# Designing a minibinder for methylmalonyl-CoA epimerase

The target was methylmalonyl-CoA epimerase from Candidatus Cloacimonadota.

Target sequence: MIKGIDHIAIAVQSIEKTAKLFDIYFGLTLDHIERIEKQGIRLATIKIGEMNIELIEPLTRESSVARFLMKRGEGIHHIAFRVKKIEKVLTELKSKGVKIVDREPRKGMKGKKIAFLSPGNVAGMLIELCE

Starting binder: GYLYYLSYDPESDEVILSVFEDDGDDDDPVDDELVKPLKDYKLSSKDELKSVIKKLGSDAKEQLQFQYNNFLKANVDDGVKKKFRAIGEFLLQ

Here is the predicted structure of the unmutated complex.
């Protein structure tokens, strides 16, 4: 079912300021920055082995990430598990009583399929599945 | 309920207090839908912010105090922090 951790997304007020600290403190540098206008965010990737840290910054107060920052401040937004055959995984999770945010997988970064699980399932965590 | 948010708009160089509907649901993914605020208050002074908070009530004040304290801890440009402090410093108390 789960193949590994694909990424950990961190909600931040400033990608540049936060990425500078990752570089100075840990020697971890940005891979690239991308604007995702439909979601009203900027996204920066820091590659660590086979997984990424994703820094997400709102472009507008209308973004869901802006609302996250309003309610929680800067911090881990979600953890993404890499899966195979995401539709089958979602069906199995539904049969186990897991609450799913997305009715069907949606398109994520680089053409990946993604779906979010409700935070009420596991320790208040927002969990993404990605294929 | 309602969510209250202080933000800085670099295009207009204004601090904005926005009101959003809060459905109480913690299922808030990285969503592709943008949500417009129910109302915006454009603020040029701390007296304007005080007046608006007085109209909105103690729930708004508590939320803005929490956000203001978190914003001061955030990794943002010092110039933006200075602007927020000029309008919202009374929220520290």

All structures and outcomes here were predicted by computation, and none was measured.

## 1. I16S, K36Q and A74W

The starting binder was the first reference, the design to beat. Its I16 and K36 grazed target R61 and E62, respectively, while loop residue A74 rested against target Q13 and E74. Together, the mutations compromised predicted affinity and were dropped.

W74 kept alanine's partners, Q36 stayed marginal and S16 made no lasting contact. Elsewhere, binder D31 lost its hydrogen bond to target S64, and binder N70 left target G73, which may explain the decline.

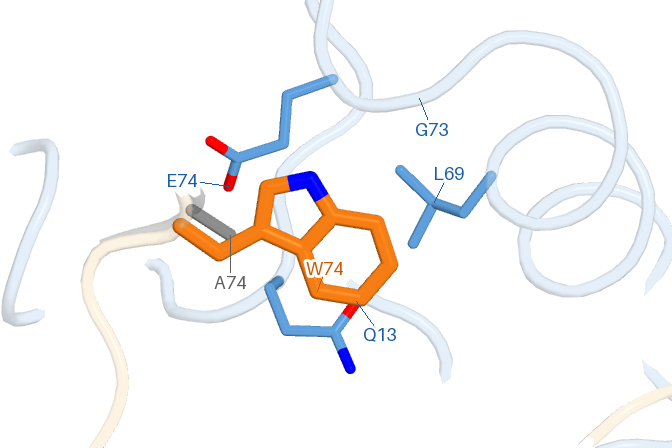
A74W, with the old side chain in gray, the new one in orange, and target Q13, L69, G73 and E74 in blue. Each close-up shows one of several predicted models, with close polar atoms joined by dashes; the discussion ignores those that don't recur across predictions.

## 2. D28N and V35Y

Binder D28, in the first helix, brushed target L126. Loop residue V35 lay against target R67 and shared a backbone hydrogen bond with target E62. Set against the reference, the variant was predicted to be an equivalent binder and was not kept.

Y35 retained valine's contacts and added target S64, while N28 made a backbone hydrogen bond to target H77. Losses at binder V30, D31 and L34 may have offset these gains.

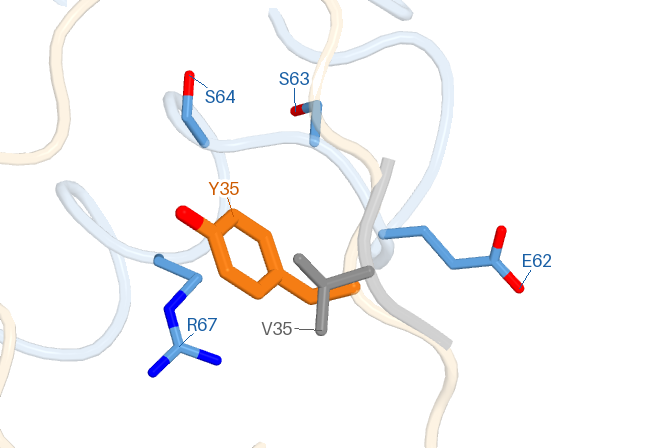
V35Y beside target E62, S63, S64 and R67.

## 3. D31L

Binder loop residue D31 made a backbone hydrogen bond to target S64. With D31L, the binder was expected to bind about as avidly as the reference, which stayed.

Leucine gave up that bond to pack against target Q39 and F116, while binder V30 lost F116. One hydrophobic contact apparently replaced another.

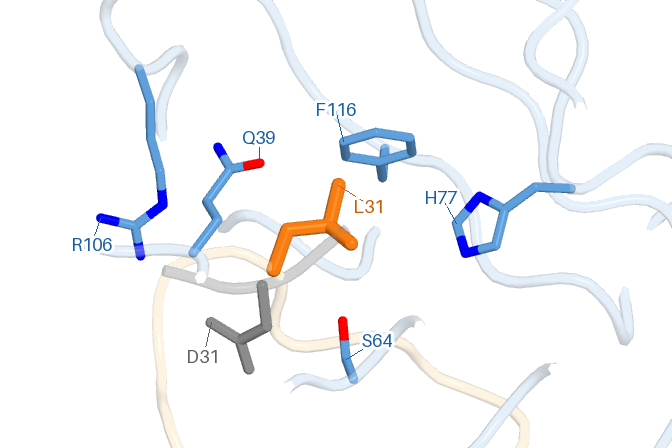
D31L among target Q39, S64, H77, R106 and F116.

## 4. I16N

Binder I16, on the second strand, only skimmed target R61. When I16N was tried, modelled binding held steady, and the reference stood.

Asparagine touched R61 just as lightly, suggesting that this side chain contributed little to the interface.

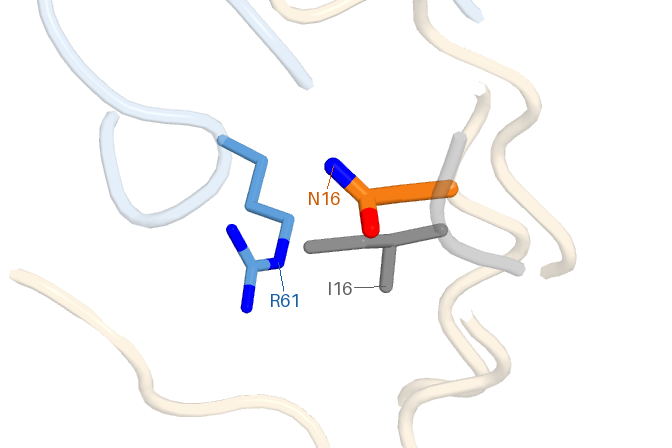
I16N near target R61.

## 5. D32E, K36L and V76Y

In the binder's loops, D32 grazed target K38, Q39 and R106, K36 grazed target E62, and V76 leaned on target Q13. With the mutations introduced, predicted affinity was essentially unchanged, and none was retained.

E32 settled against target K38 and L36 against target E62, but Y76 lost steady contact. Other binder residues both gained and lost partners, so the changes probably cancelled.

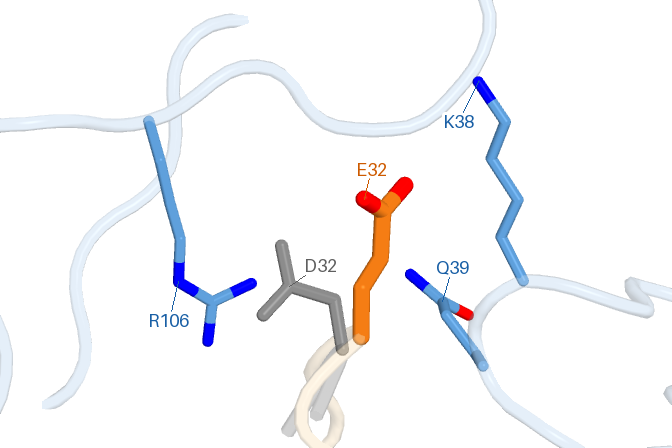
D32E with target K38, Q39 and R106.

## 6. V35E, P37K and Q67I

Binder V35 bonded to the backbone of target E62 and touched target R67. Binder P37 also met E62, while Q67, in the binder's third helix, lay on target M70. In the predictions, the variant greatly underperformed the reference and was discarded.

It could not be placed reliably on the target, so its contacts were unknown. Lysine near target R61 might have caused charge repulsion, but no mutation could be singled out.

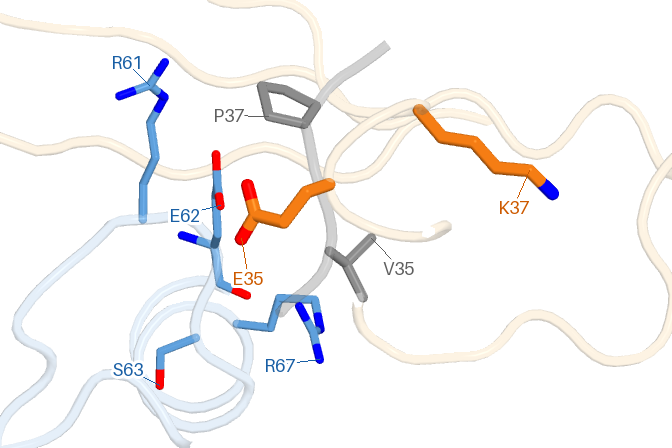
V35E and P37K laid onto the earlier design's pose, near target R61, E62, S63 and R67.

## 7. V30F and V35F

Binder V30, in the first helix, packed against target F116 and made a backbone hydrogen bond to target R106, while V35 engaged target E62 and R67. The mutations compromised computed affinity and were rejected.

Again the binding arrangement was uncertain. Position 35 had accepted tyrosine in trial 2, so crowding at position 30 was a plausible but unproven cause.

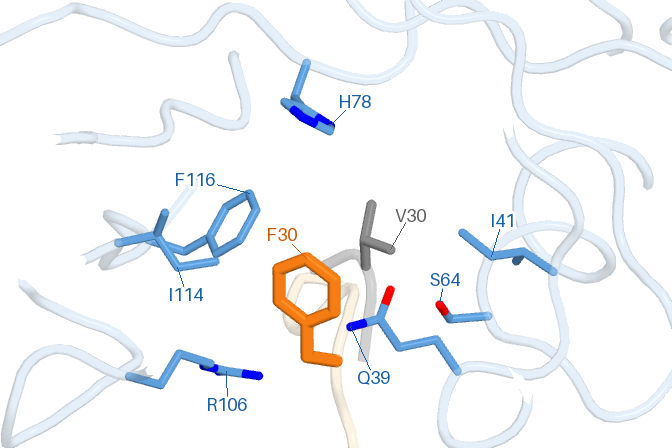
V30F with target residues including Q39, R106 and F116.

## 8. N70E and F71I

In the binder's third helix, N70 contacted target G73 and F71 contacted target Q13. The variant was modelled as a binder equivalent to the reference and was not adopted.

E70 kept its contact, I71 only brushed Q13, and binder L34 gained target S63. The aromatic ring at position 71 seemed dispensable.

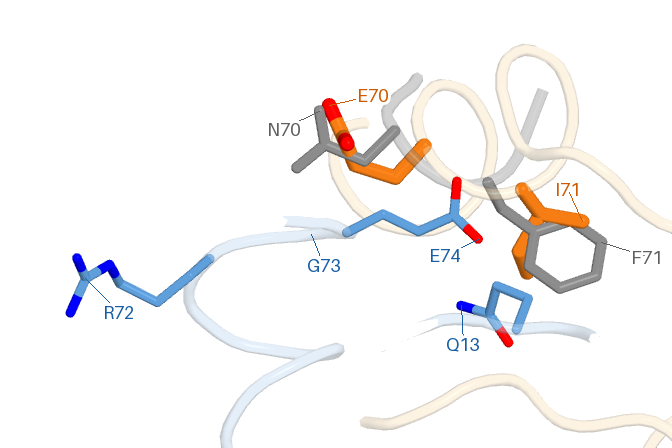
N70E and F71I beside target Q13, R72, G73 and E74.

## 9. P29L

Binder P29, in the first helix, made a backbone hydrogen bond to target S64. The binder with P29L was expected to bind more avidly, and it became the reference.

L29 packed against target R67, F68 and L126, with a backbone hydrogen bond to target H77. Binder L3 gained target R67 and M70, and binder D22 formed a salt bridge with target K71. Leucine probably reached a hydrophobic patch that proline could not, and replacing proline also freed a backbone NH.

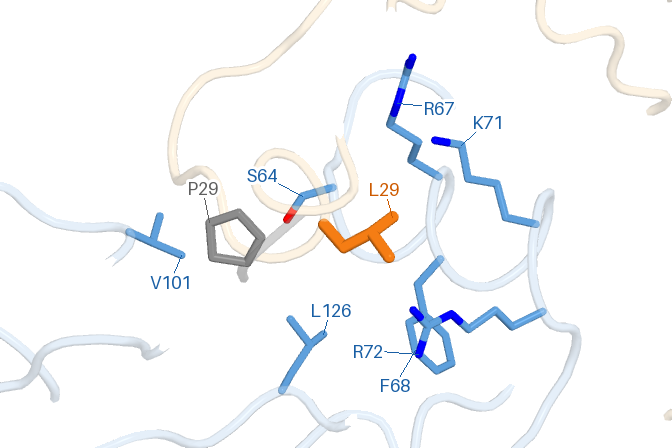
P29L with target residues including S64, R67, F68 and L126.

## 10. D31S, F71I and N75P

Binder D31 hydrogen-bonded to target S64, F71 lay on target Q13, and loop residue N75 now touched target K17. When the mutations were tried, modelled binding rose, and all three entered the reference.

S31 preserved the backbone bond, I71 loosened from Q13, and P75 spread across target K17, T18 and L21. Proline may have stiffened the loop while adding nonpolar contact, though its effect was not isolated.

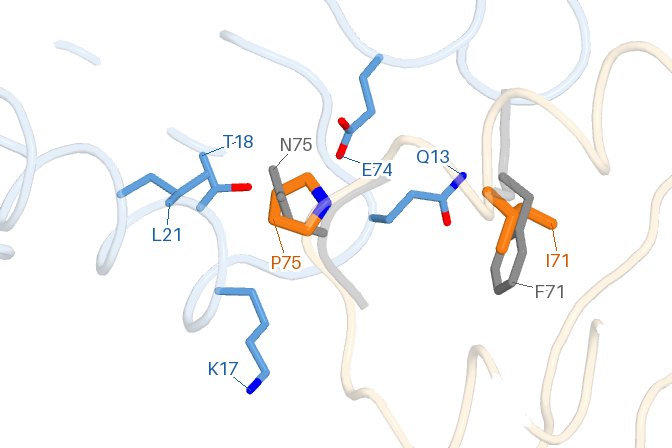
N75P and F71I with target Q13, K17, T18, L21 and E74.

## 11. P37W

Binder loop residue P37 now only grazed target R61 and E62. With P37W introduced, predicted affinity fell, so proline stayed.

Tryptophan packed against both residues, but binder D32 lost its salt bridge to target R106. Proline may have mattered more for shaping the loop than for touching the target.

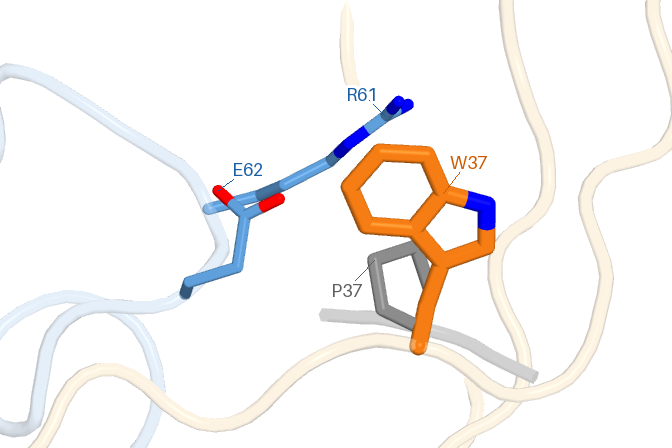
P37W beside target R61 and E62.

## 12. L3F, N70F and V76L

Binder L3, on the first strand, lay against target R67, M70 and K71. N70 skimmed target G73, and V76 contacted target Q13. The variant was predicted to perform far below the reference and was dropped.

F3 lost target K71 and L76 lost steady contact, although F70 packed against target Q13, L69 and G73. Either those losses or the hydrophobic residue at position 70 could have been responsible.

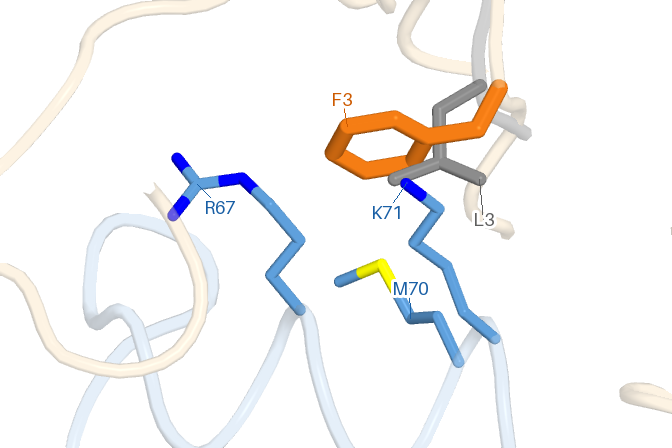
L3F with target R67, M70 and K71.

## 13. L17I and V76I

Binder L17, on the second strand, had no lasting target contact, while V76 rested on target Q13. The mutations boosted predicted affinity, and both joined the reference.

I17 remained off the interface and I76 kept Q13. Binder P37 gained target R61, while A74 and P75 lost target E74 and T18, respectively. These contacts did not explain the gain; better packing within the binder was one possibility.

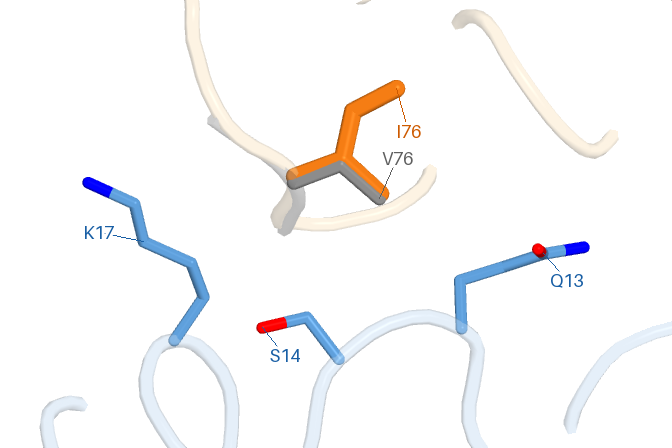
V76I near target Q13, S14 and K17.

## 14. D32S

Binder D32 packed against target Q39 and R106, forming a salt bridge with the latter. Set against the reference, D32S was predicted to be an equivalent binder and was not kept.

Serine retained the packing without the salt bridge, suggesting that this charge pair added little.

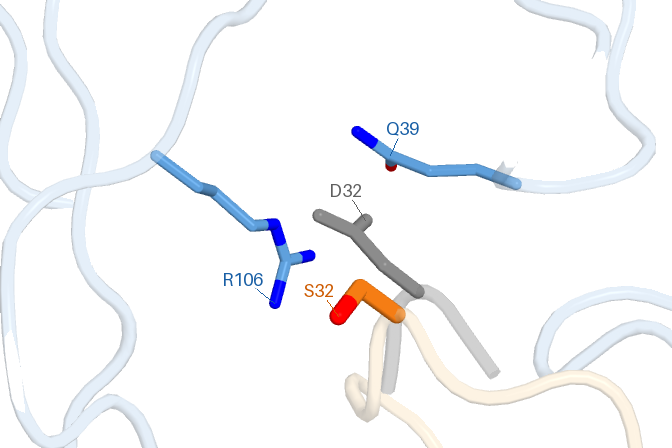
D32S beside target Q39 and R106.

## 15. N70M

Binder N70 made only glancing contact with target G73. With N70M, the binder was expected to bind far less avidly than the reference, so asparagine remained.

Methionine packed against G73, binder F66 traded target K71 for G73, and binder P37 loosened from target R61. These shifts hardly explained so large a drop. Since glutamate had been tolerated and phenylalanine had appeared in another poor variant, this position may have favored polar side chains.

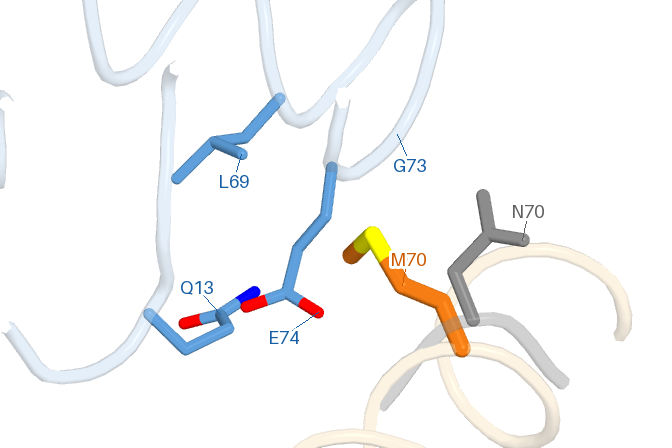
N70M with target Q13, L69, G73 and E74.

## 16. D27Y, L34W and P37A

Binder D27 touched target V101 and hydrogen-bonded to target S118. L34 lay against target Q39, E62 and S63, and P37 against target R61. In the predictions, the variant badly underperformed the reference and was rejected.

Y27 lost the hydrogen bond, W34 shifted toward target K38, G40 and T60, and A37 only brushed R61. Binder D26 also lost its salt bridges to target K71 and R72. Disruption of the acidic first helix was a plausible cause, although the mutations were not separated.

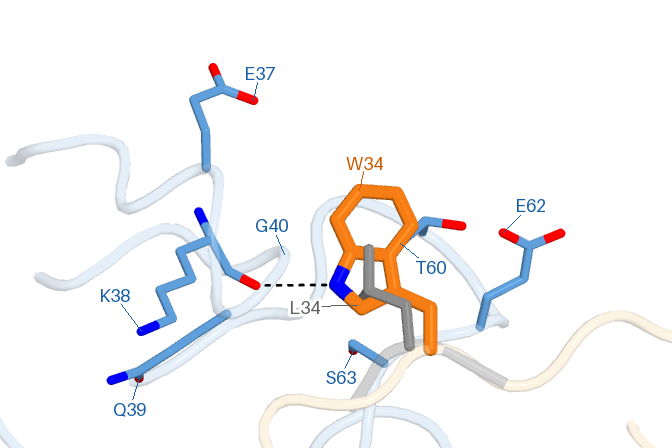
L34W with target residues including K38, Q39, G40, T60 and E62.

## The final design

The best design came from trial 13. It carried L17I, P29L, D31S, F71I, N75P and V76I, and was predicted to bind far better than the starting binder, with a confidently modelled interface.

Final binder: GYLYYLSYDPESDEVIISVFEDDGDDDDLVSDELVKPLKDYKLSSKDELKSVIKKLGSDAKEQLQFQYNNILKAPIDDGVKKKFRAIGEFLLQ

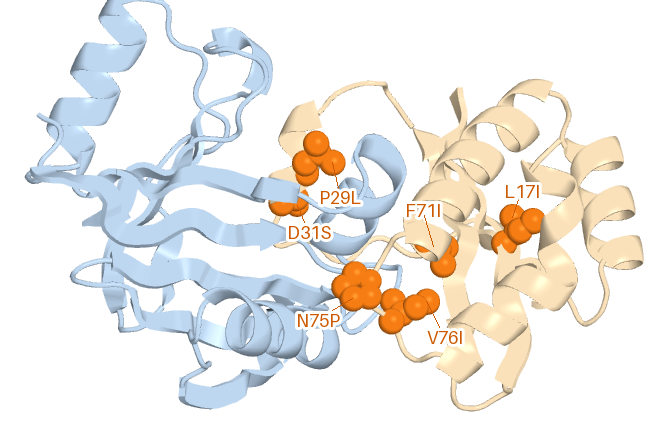
The final complex, with the target pale blue, the binder pale orange and the side chains that differ from the start as orange spheres.

## What the predictions favored

The predictions favored a first helix combining acidic and aliphatic side chains. Binder D26 and D28, with nearby D22, paired with the target's basic R67, K71 and R72, while binder D27 hydrogen-bonded to target S118. Binder L29 and V30 covered hydrophobic target F68, V101, F116 and L126, and P29L was the only mutation shown to help on its own.

On the binder's strands, nonpolar L3 and aromatic Y5 and F20 gathered around target M70, while polar S18 and acidic D40 held target R61. In the loops, the favored design kept L34 and the V35 backbone against target E62, proline at 37, P75 against target K17 and L21, and a beta-branched residue at 76 beside target Q13. Binder positions 16, 31, 32 and 71 were more forgiving.

The predictions disfavored tryptophan at binder position 37 and methionine at 70. Less certainly, because the mutations came in groups, they argued against aromatics at 3, 27, 30, 34 and 70. Extra packing from a larger side chain rarely paid when established contacts were lost.